Researcher: The target is a plasmid stabilisation system protein from Acetobacteraceae: MAYRLTRTAEDQIDALLLDSARDHGLEAAGRYGQLILTVMAALGEEPQMIGSAEVPRLPGIRAYPTRLARQRVEPTRRVASPRHLVIYRLAADGVVEILGLVHDRMVLSRAARRIVRTTDRG

The starting minibinder is: MEEDDELEEFLEELIRFFEKNFNDFEGRFIAKIIELALAEYRGSSHEDGKESRKKVLSFLIDFLDAFAEETGNPEIEKVLKRVEKMKDR

Computed backbone of the complex, before any changes:
């Protein structure tokens, strides 16, 4: 396994799962959790996989839209309309560092910059 | 019956197990999923107790089955068998 999470990323995933369970039920939270794990594992194996891109004006910071990984999950366990992007970087030791999540209604560069600043300050 | 207390104690044991026996994010992640299931169970009404128990355990079986298949981790398969036994009780 070639990825690790920051505290910010772990907190944001926890919040996503809690919100999903509250708004759409336990089964929805489980599917979203599986999708997020699948994306992180895939990024750990292939940091520049198709669909990922560098975040504008944040050198070395990359984003992957979770909707592009739907088909990596079995049809009965898929999230219908995933709305988050995973923000990450490839660390100097070759491990993918998961920095956080951005909802697709946010301005990507602004939200990712906030995540990076929070990570560097803590 | 004391079924509610038994399931809560079982889920709390699993949470502690995954938090202590996995040294990485995967254990904390599974523990978080179980915490969500426990919260769902605690939020159910008295009349929904047996259905809520069945729903929670079925959810956990499905989740752990998928996770064990993806990782091949025999410790997760052992836990899956315990959850299946709990559902059968």
């Amino acid at each position: 396994m070639a990825y690790r999470l920051t505290r910010t990323a772990e907190d944001q995933i926890d919040a996503l799962l809690l919100d999903s369970a509250r708004d759409h039920g336990l089964e929805a939270a489980g599917r979203y959790g599986q999708l997020i794990l699948t994306v992180m594992a895939a990024l750990g194996e292939e940091p520049q996989m198709i669909g990922s891109a560098e975040v504008p004006r944040l050198p070395g910071i990359r984003a992957y839209p979770t909707r592009l990984a739907r088909q990596r999950v079995e049809p009965t366990r898929r999230v219908a309309s995933p709305r988050h992007l995973v923000i990450y970087r490839l660390a100097a030791d070759g491990v993918v560092e998961i920095l956080g999540l951005v909802h697709d209604r946010m301005v990507l560069s602004r939200a990712a910059r906030r995540i990076v600043r929070t990570t560097d300050r803590g | 019956m004391e079924e509610d207390d038994e399931l809560e104690e079982f889920l709390e044991e699993l949470i502690r197990f995954f938090e202590k026996n996995f040294n990485d994010f995967e254990g904390r992640f599974i523990a978080k999923i179980i915490e969500l299931a426990l919260a769902e169970y605690r939020g159910s009404s008295h009349e929904d107790g047996k259905e809520s128990r069945k729903k929670v355990l079925s959810f956990l079986i499905d989740f752990l089955d998928a996770f064990a298949e993806e990782t091949g981790n025999p410790e997760i398969e052992k836990v899956l068998k315990r959850v299946e036994k709990m559902k059968d009780r």

Where do they meet?

Modeller: All structures and verdicts here are computed, with no affinity measured. The binder's second and third helices cover a mostly helical site, where target L17, L18, L26 and L37 offer hydrophobic surface and target E10, D14 and R77 supply charges.

Researcher: The first candidate combines F29M, K55Q, V56I and S58D. Binder F29, in helix 2, rests against target G33 and L37; the others, in helix 3, make no lasting contact. Upgrade or downgrade?

Modeller: A predicted upgrade, so it becomes the incumbent. M29 meets target G33 and I36, I56 grazes target L26, and binder I33 gains target L17 and A29. Flexible methionine may let the helix settle closer, though no substitution is isolated.

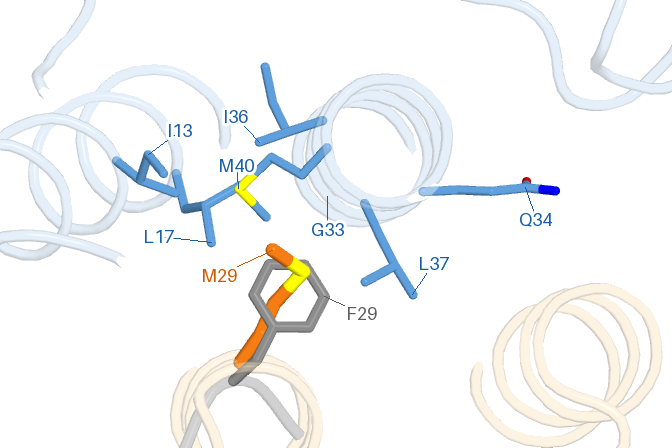
F29M near target G33, I36 and L37, with the old side chain gray, the new one orange and target residues blue. Dashes in these pictures mark polar contacts in a single prediction; the text follows the consensus of the predictions, so the two can differ.

Researcher: In helix 2, K32 brushes target D14, while L36 lies against target L17 and A21. Do K32H and L36F bring stronger binding?

Modeller: No, predicted binding weakens sharply. H32 hydrogen-bonds to target D14 and F36 adds target L18 and A29, but M29 loses target I36 and I33 loses target L17. The larger ring may displace its neighbours, or losing lysine's charge may hurt.

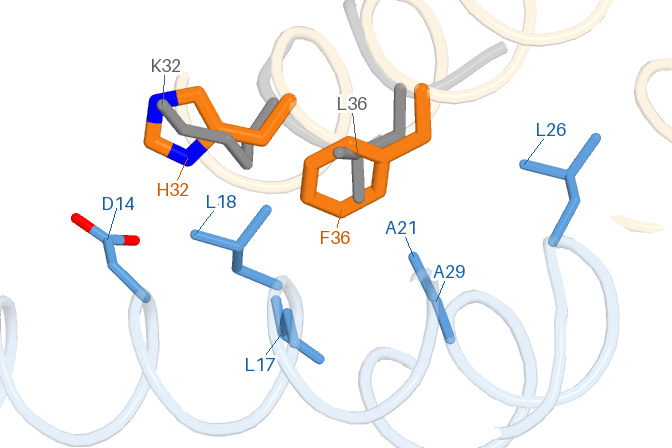
L36F and K32H beside target D14, L17, L18 and A21.

Researcher: Binder F25 covers target L5, E10, I13 and M40; E26 touches target L37, E40 target L26, and E70 target T38. How would F25I, E26D, E40K and E70D fare?

Modeller: Likely far worse than the incumbent. I25 reaches only target Y3 and L5, D26 trades its packing for a hydrogen bond to target Y3, and K40 keeps its contact. D70 loses the target, and M29 shifts to target I13. The shorter aspartates may lack reach, but the blame is unresolved.

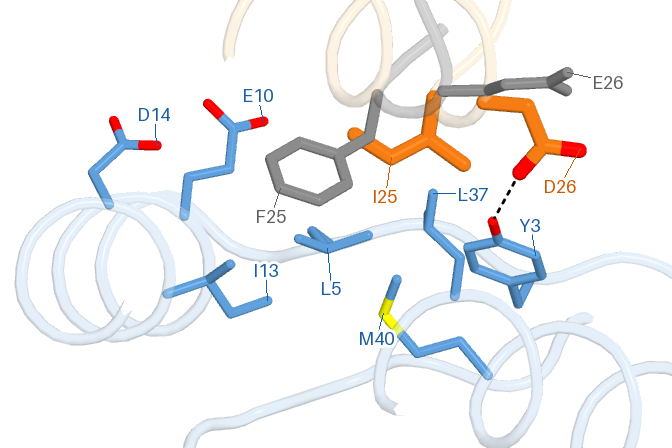
F25I and E26D near target Y3, L5 and L37.

Researcher: F25P replaces that same phenylalanine, and I56Y replaces the isoleucine grazing target L26. I'm deciding whether to order the pair: better or worse?

Modeller: Better in the prediction, and both are carried forward. Y56 sits firmly against target L26, while P25 meets target Y3 and L5. I25 had those partners too, so they alone don't explain the gain. Proline may suit the start of helix 2, or the tyrosine's greater reach may help.

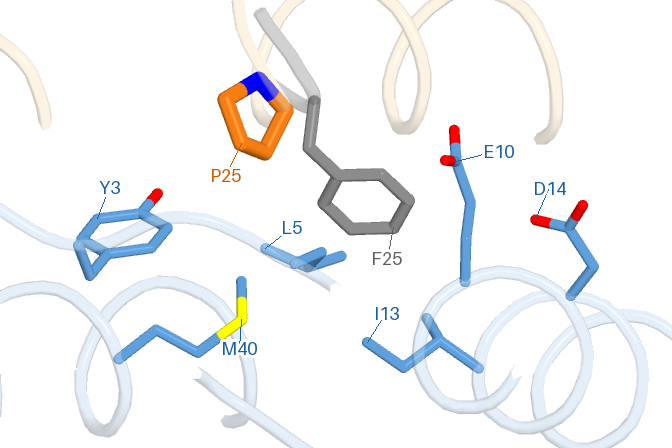
F25P among target Y3, L5, E10, I13 and M40.

Researcher: Binder F59, in helix 3, leans on target L26 and E27. Does F59M tend to improve or spoil binding?

Modeller: It is predicted to spoil it badly. M59 keeps both partners, although E70 loses target T38. The contacts explain little; perhaps a rigid, flat ring fits here more snugly than a flexible chain.

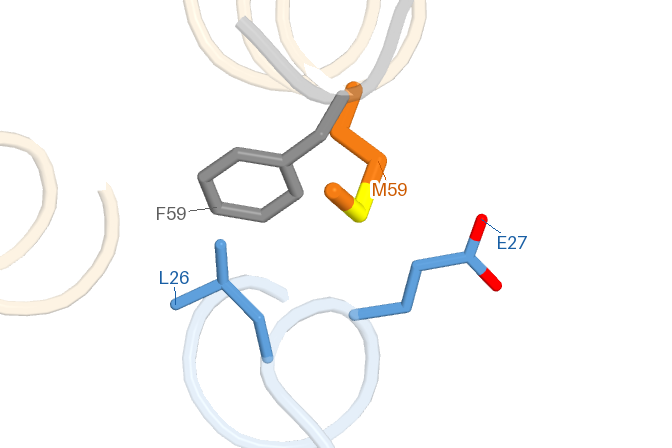
F59M against target L26 and E27.

Researcher: Binder A37 and E40 touch target L26, D65 forms a salt bridge with target R77, and E70 lies on target L37 while hydrogen-bonding to target T38. Are A37D, E40R, D65W and E70Q an upgrade or a downgrade?

Modeller: A large predicted downgrade, with no reliable docking to read contacts from. Pressing aspartate's charge against a leucine is one plausible cause among several.

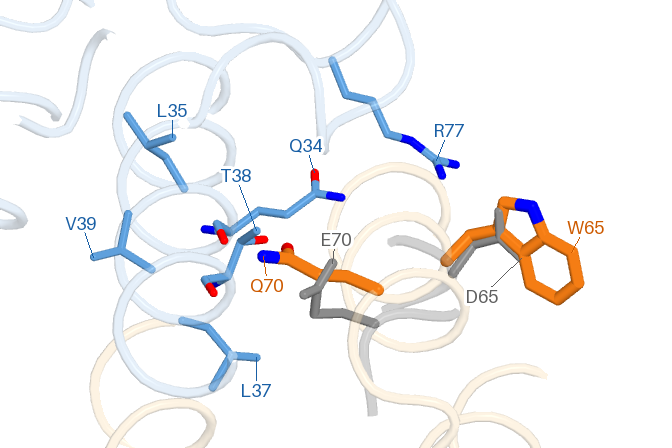
E70Q and D65W, overlaid on the earlier design's pose, near target L37, T38 and R77.

Researcher: Do K32I, I33Y, A37K and E70Q strengthen binding? The old residues touch, respectively, target D14, L17, L26, and L37 with T38.

Modeller: No, predicted binding falls steeply, and the binder's placement becomes uncertain. Tyrosine and lysine may crowd the target's leucines, while isoleucine removes a favourable charge. Their effects can't be separated.

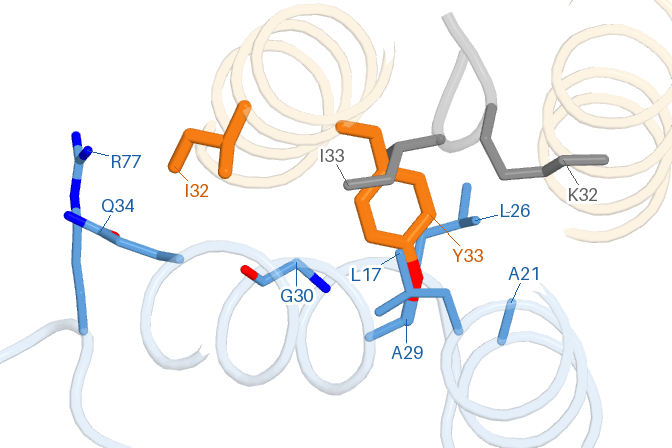
I33Y and K32I, with target L17, A21, L26 and A29.

Researcher: Were the binder to carry D65T alone, replacing the helix 3 aspartate paired with target R77, how would it fare?

Modeller: Likely on par with the incumbent, which stays. T65 only skims target R77, so that salt bridge seems dispensable. Water may compete for it, and binder D62, which also pairs with that arginine in the starting design, may suffice.

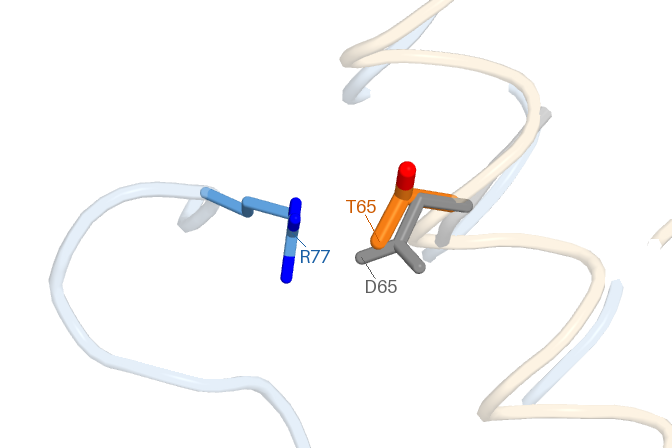
D65T beside target R77.

Researcher: If I order K32E, changing the lysine resting on target D14, should I expect better or worse binding?

Modeller: Much worse, by prediction, and no dependable pose emerges. Glutamate would put a negative charge beside the target's aspartate, making repulsion likely. Losing the positive charge could also contribute to the H32 and I32 results.

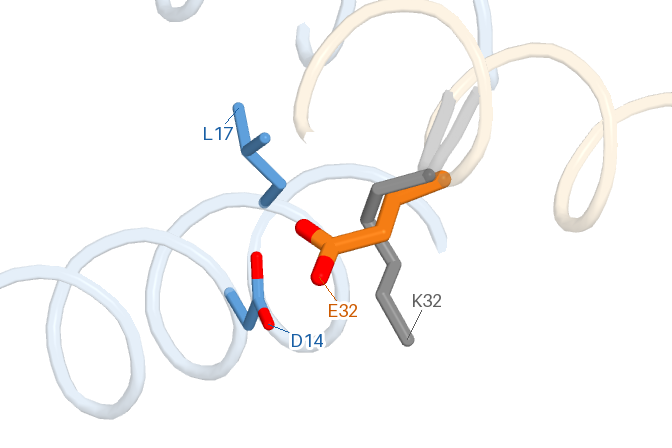
K32E, overlaid on the earlier design's pose, near target D14 and L17.

Researcher: Binder P25 touches target Y3 and L5, F59 target L26 and E27, A66 target R77, and F67 target G33, Q34 and L37. Do P25V, F59T, A66M and F67R improve or spoil binding?

Modeller: They tend to spoil it in the model. V25 and T59 keep their partners, M66 adds target Q34, and R67 hydrogen-bonds to that glutamine but leaves target G33. Binder E26, M29 and I33 also lose or swap partners. The new bond probably doesn't compensate for two missing aromatic rings.

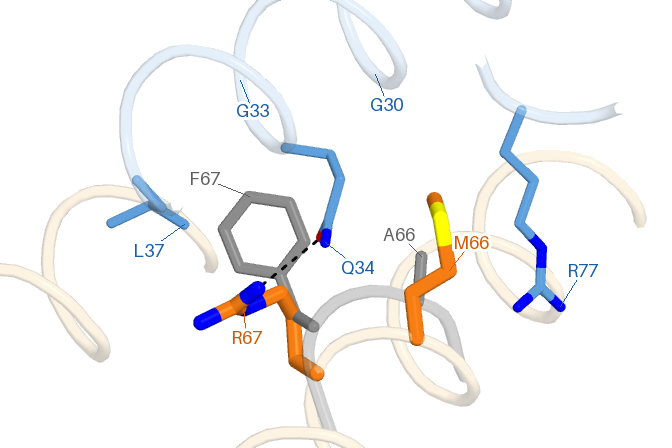
F67R and A66M near target G33, Q34, L37 and R77.

Researcher: What about E26L, I33Y, F59R and E70N: upgrade or downgrade? Binder E26 touches target L37, I33 target L17, F59 target L26 and E27, and E70 target L37 and T38.

Modeller: A severe predicted downgrade, without a trustworthy arrangement of the chains. Replacing F59 is costly even alone, and Y33 again accompanies a lost pose, but neither is singled out here.

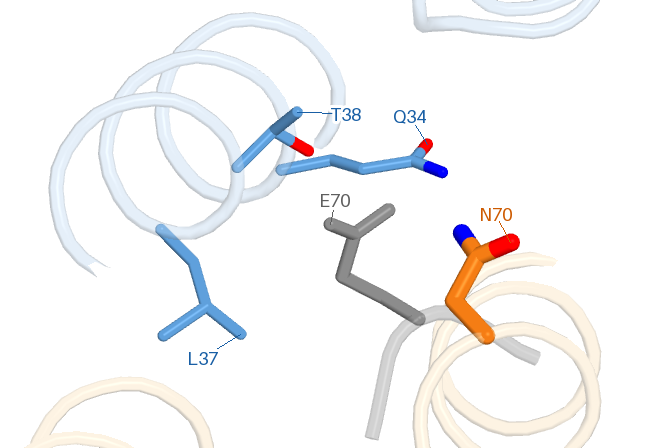
E70N, with target Q34, L37 and T38.

Researcher: Do L36Y, A37G, F67L and E75V give stronger binding? Binder L36 lies on target L17 and L18, A37 on target L26, and F67 on target G33, Q34 and L37. E75, in helix 4, has no persistent contact.

Modeller: No, binding is expected to be far weaker, and the model cannot place the binder confidently. Three hydrophobic contacts change shape together, which may ruin the fit.

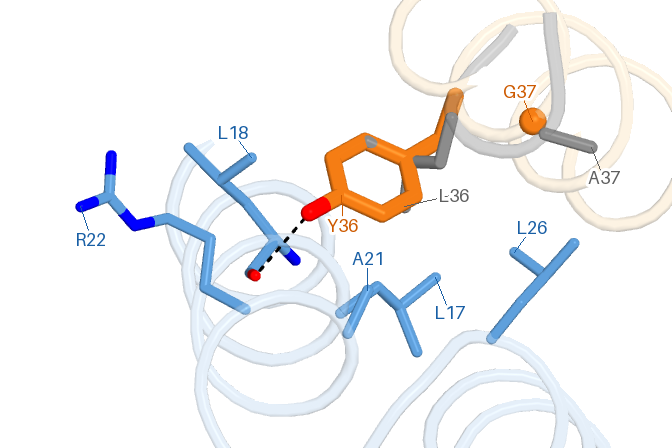
L36Y and A37G, with target L17, L18, A21 and L26.

Researcher: How would L36R alone fare, replacing that leucine against target L17 and L18?

Modeller: Likely far worse, again with no settled pose. Burying arginine among leucines is probably costly. The candidates with F36 and Y36 also fall, albeit with other substitutions, suggesting that size matters alongside hydrophobicity.

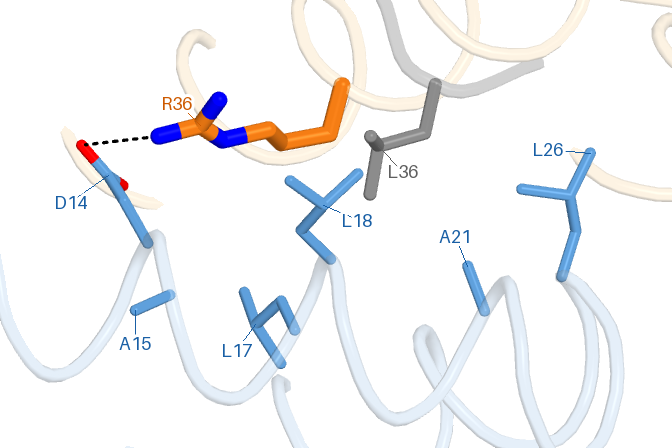
L36R, with target D14, L17, L18 and A21.

Researcher: In helix 3, F59 contacts target L26 and E27, and F63 just reaches target G30. Would an order of F59Y with F63L bind better or worse?

Modeller: Predicted binding drops greatly. Y59 keeps its partners and adds a hydrogen bond to the backbone of target L26, while L63 still grazes target G30. Contacts don't explain the drop; the hydroxyl may fit awkwardly, or F63 may support the binder's fold.

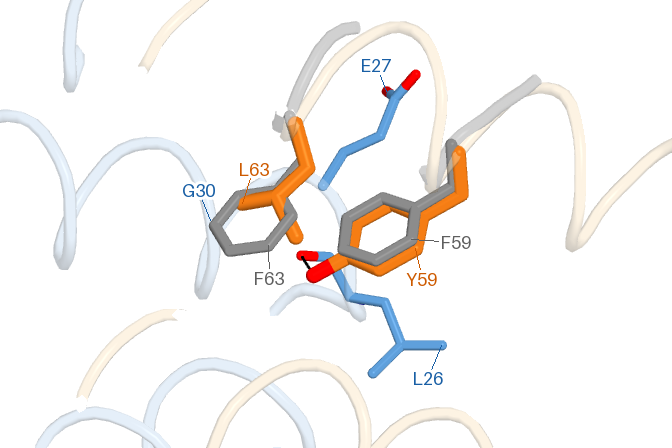
F59Y and F63L near target L26, E27 and G30.

Researcher: Does A37G alone, at the helix 2 alanine touching target L26, improve or spoil binding?

Modeller: It spoils it markedly in the prediction. G37 hardly reaches the leucine, F67 loses target G33, and E70 loses target T38. Removing the methyl probably leaves a gap and loosens the helix. Together with the D37 and K37 candidates, this suggests a small, nonpolar slot.

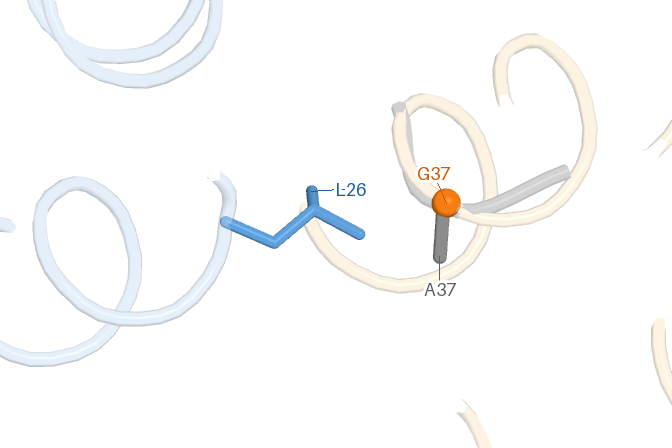
A37G beside target L26.

Researcher: Binder E26, early in helix 2, rests on target L37. Is E26P an upgrade or a downgrade?

Modeller: A predicted upgrade, and it becomes the incumbent. P26 touches the same leucine, so no new partner explains the gain. Proline may stiffen the helix's beginning while removing a charge from hydrophobic surface. The earlier L26 substitution also removes that charge, but its companions obscure its effect.

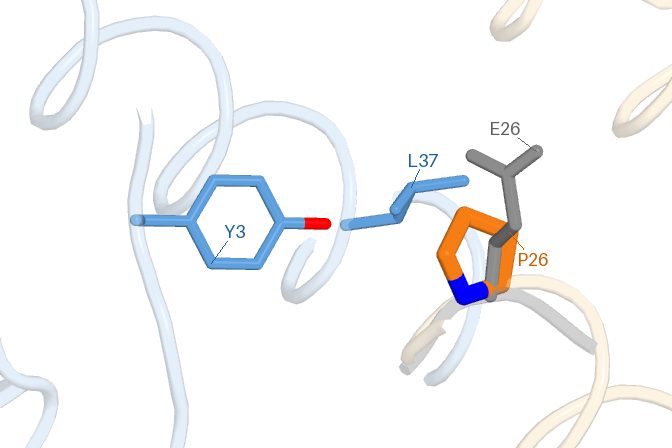
E26P near target Y3 and L37.

Researcher: Which design comes out best overall?

Modeller: That one, predicted to bind far better than the start, with a confidently modelled interface. It carries F25P, E26P, F29M, K55Q, V56Y and S58D: MEEDDELEEFLEELIRFFEKNFNDPPGRMIAKIIELALAEYRGSSHEDGKESRKQYLDFLIDFLDAFAEETGNPEIEKVLKRVEKMKDR

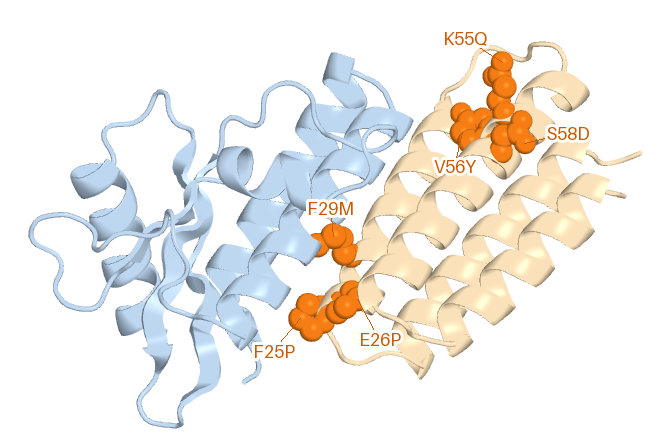
The final complex, with the target pale blue, the binder pale orange and side chains differing from the start as orange spheres.

Researcher: So what does this target want?

Modeller: The predictions favour closely fitted hydrophobic side chains. On binder helix 2, that means I33 and L36 against target L17, small A37 against target L26, and M29 by target G33 and I36. Prolines at binder 25 and 26 suit target Y3, L5 and L37, though only P26 is supported in isolation. On helix 3, Y56 and especially F59 cover target L26, while F67 and E70 lie over target L37.

They also favour keeping positive K32 by target D14, whereas the D65 salt bridge appears optional. Avoid an acid at binder 32, charge or extra bulk at 36, glycine or charge at 37, and replacing F59. An added hydrogen bond is no assurance of better predicted binding, especially when the surrounding packing shifts.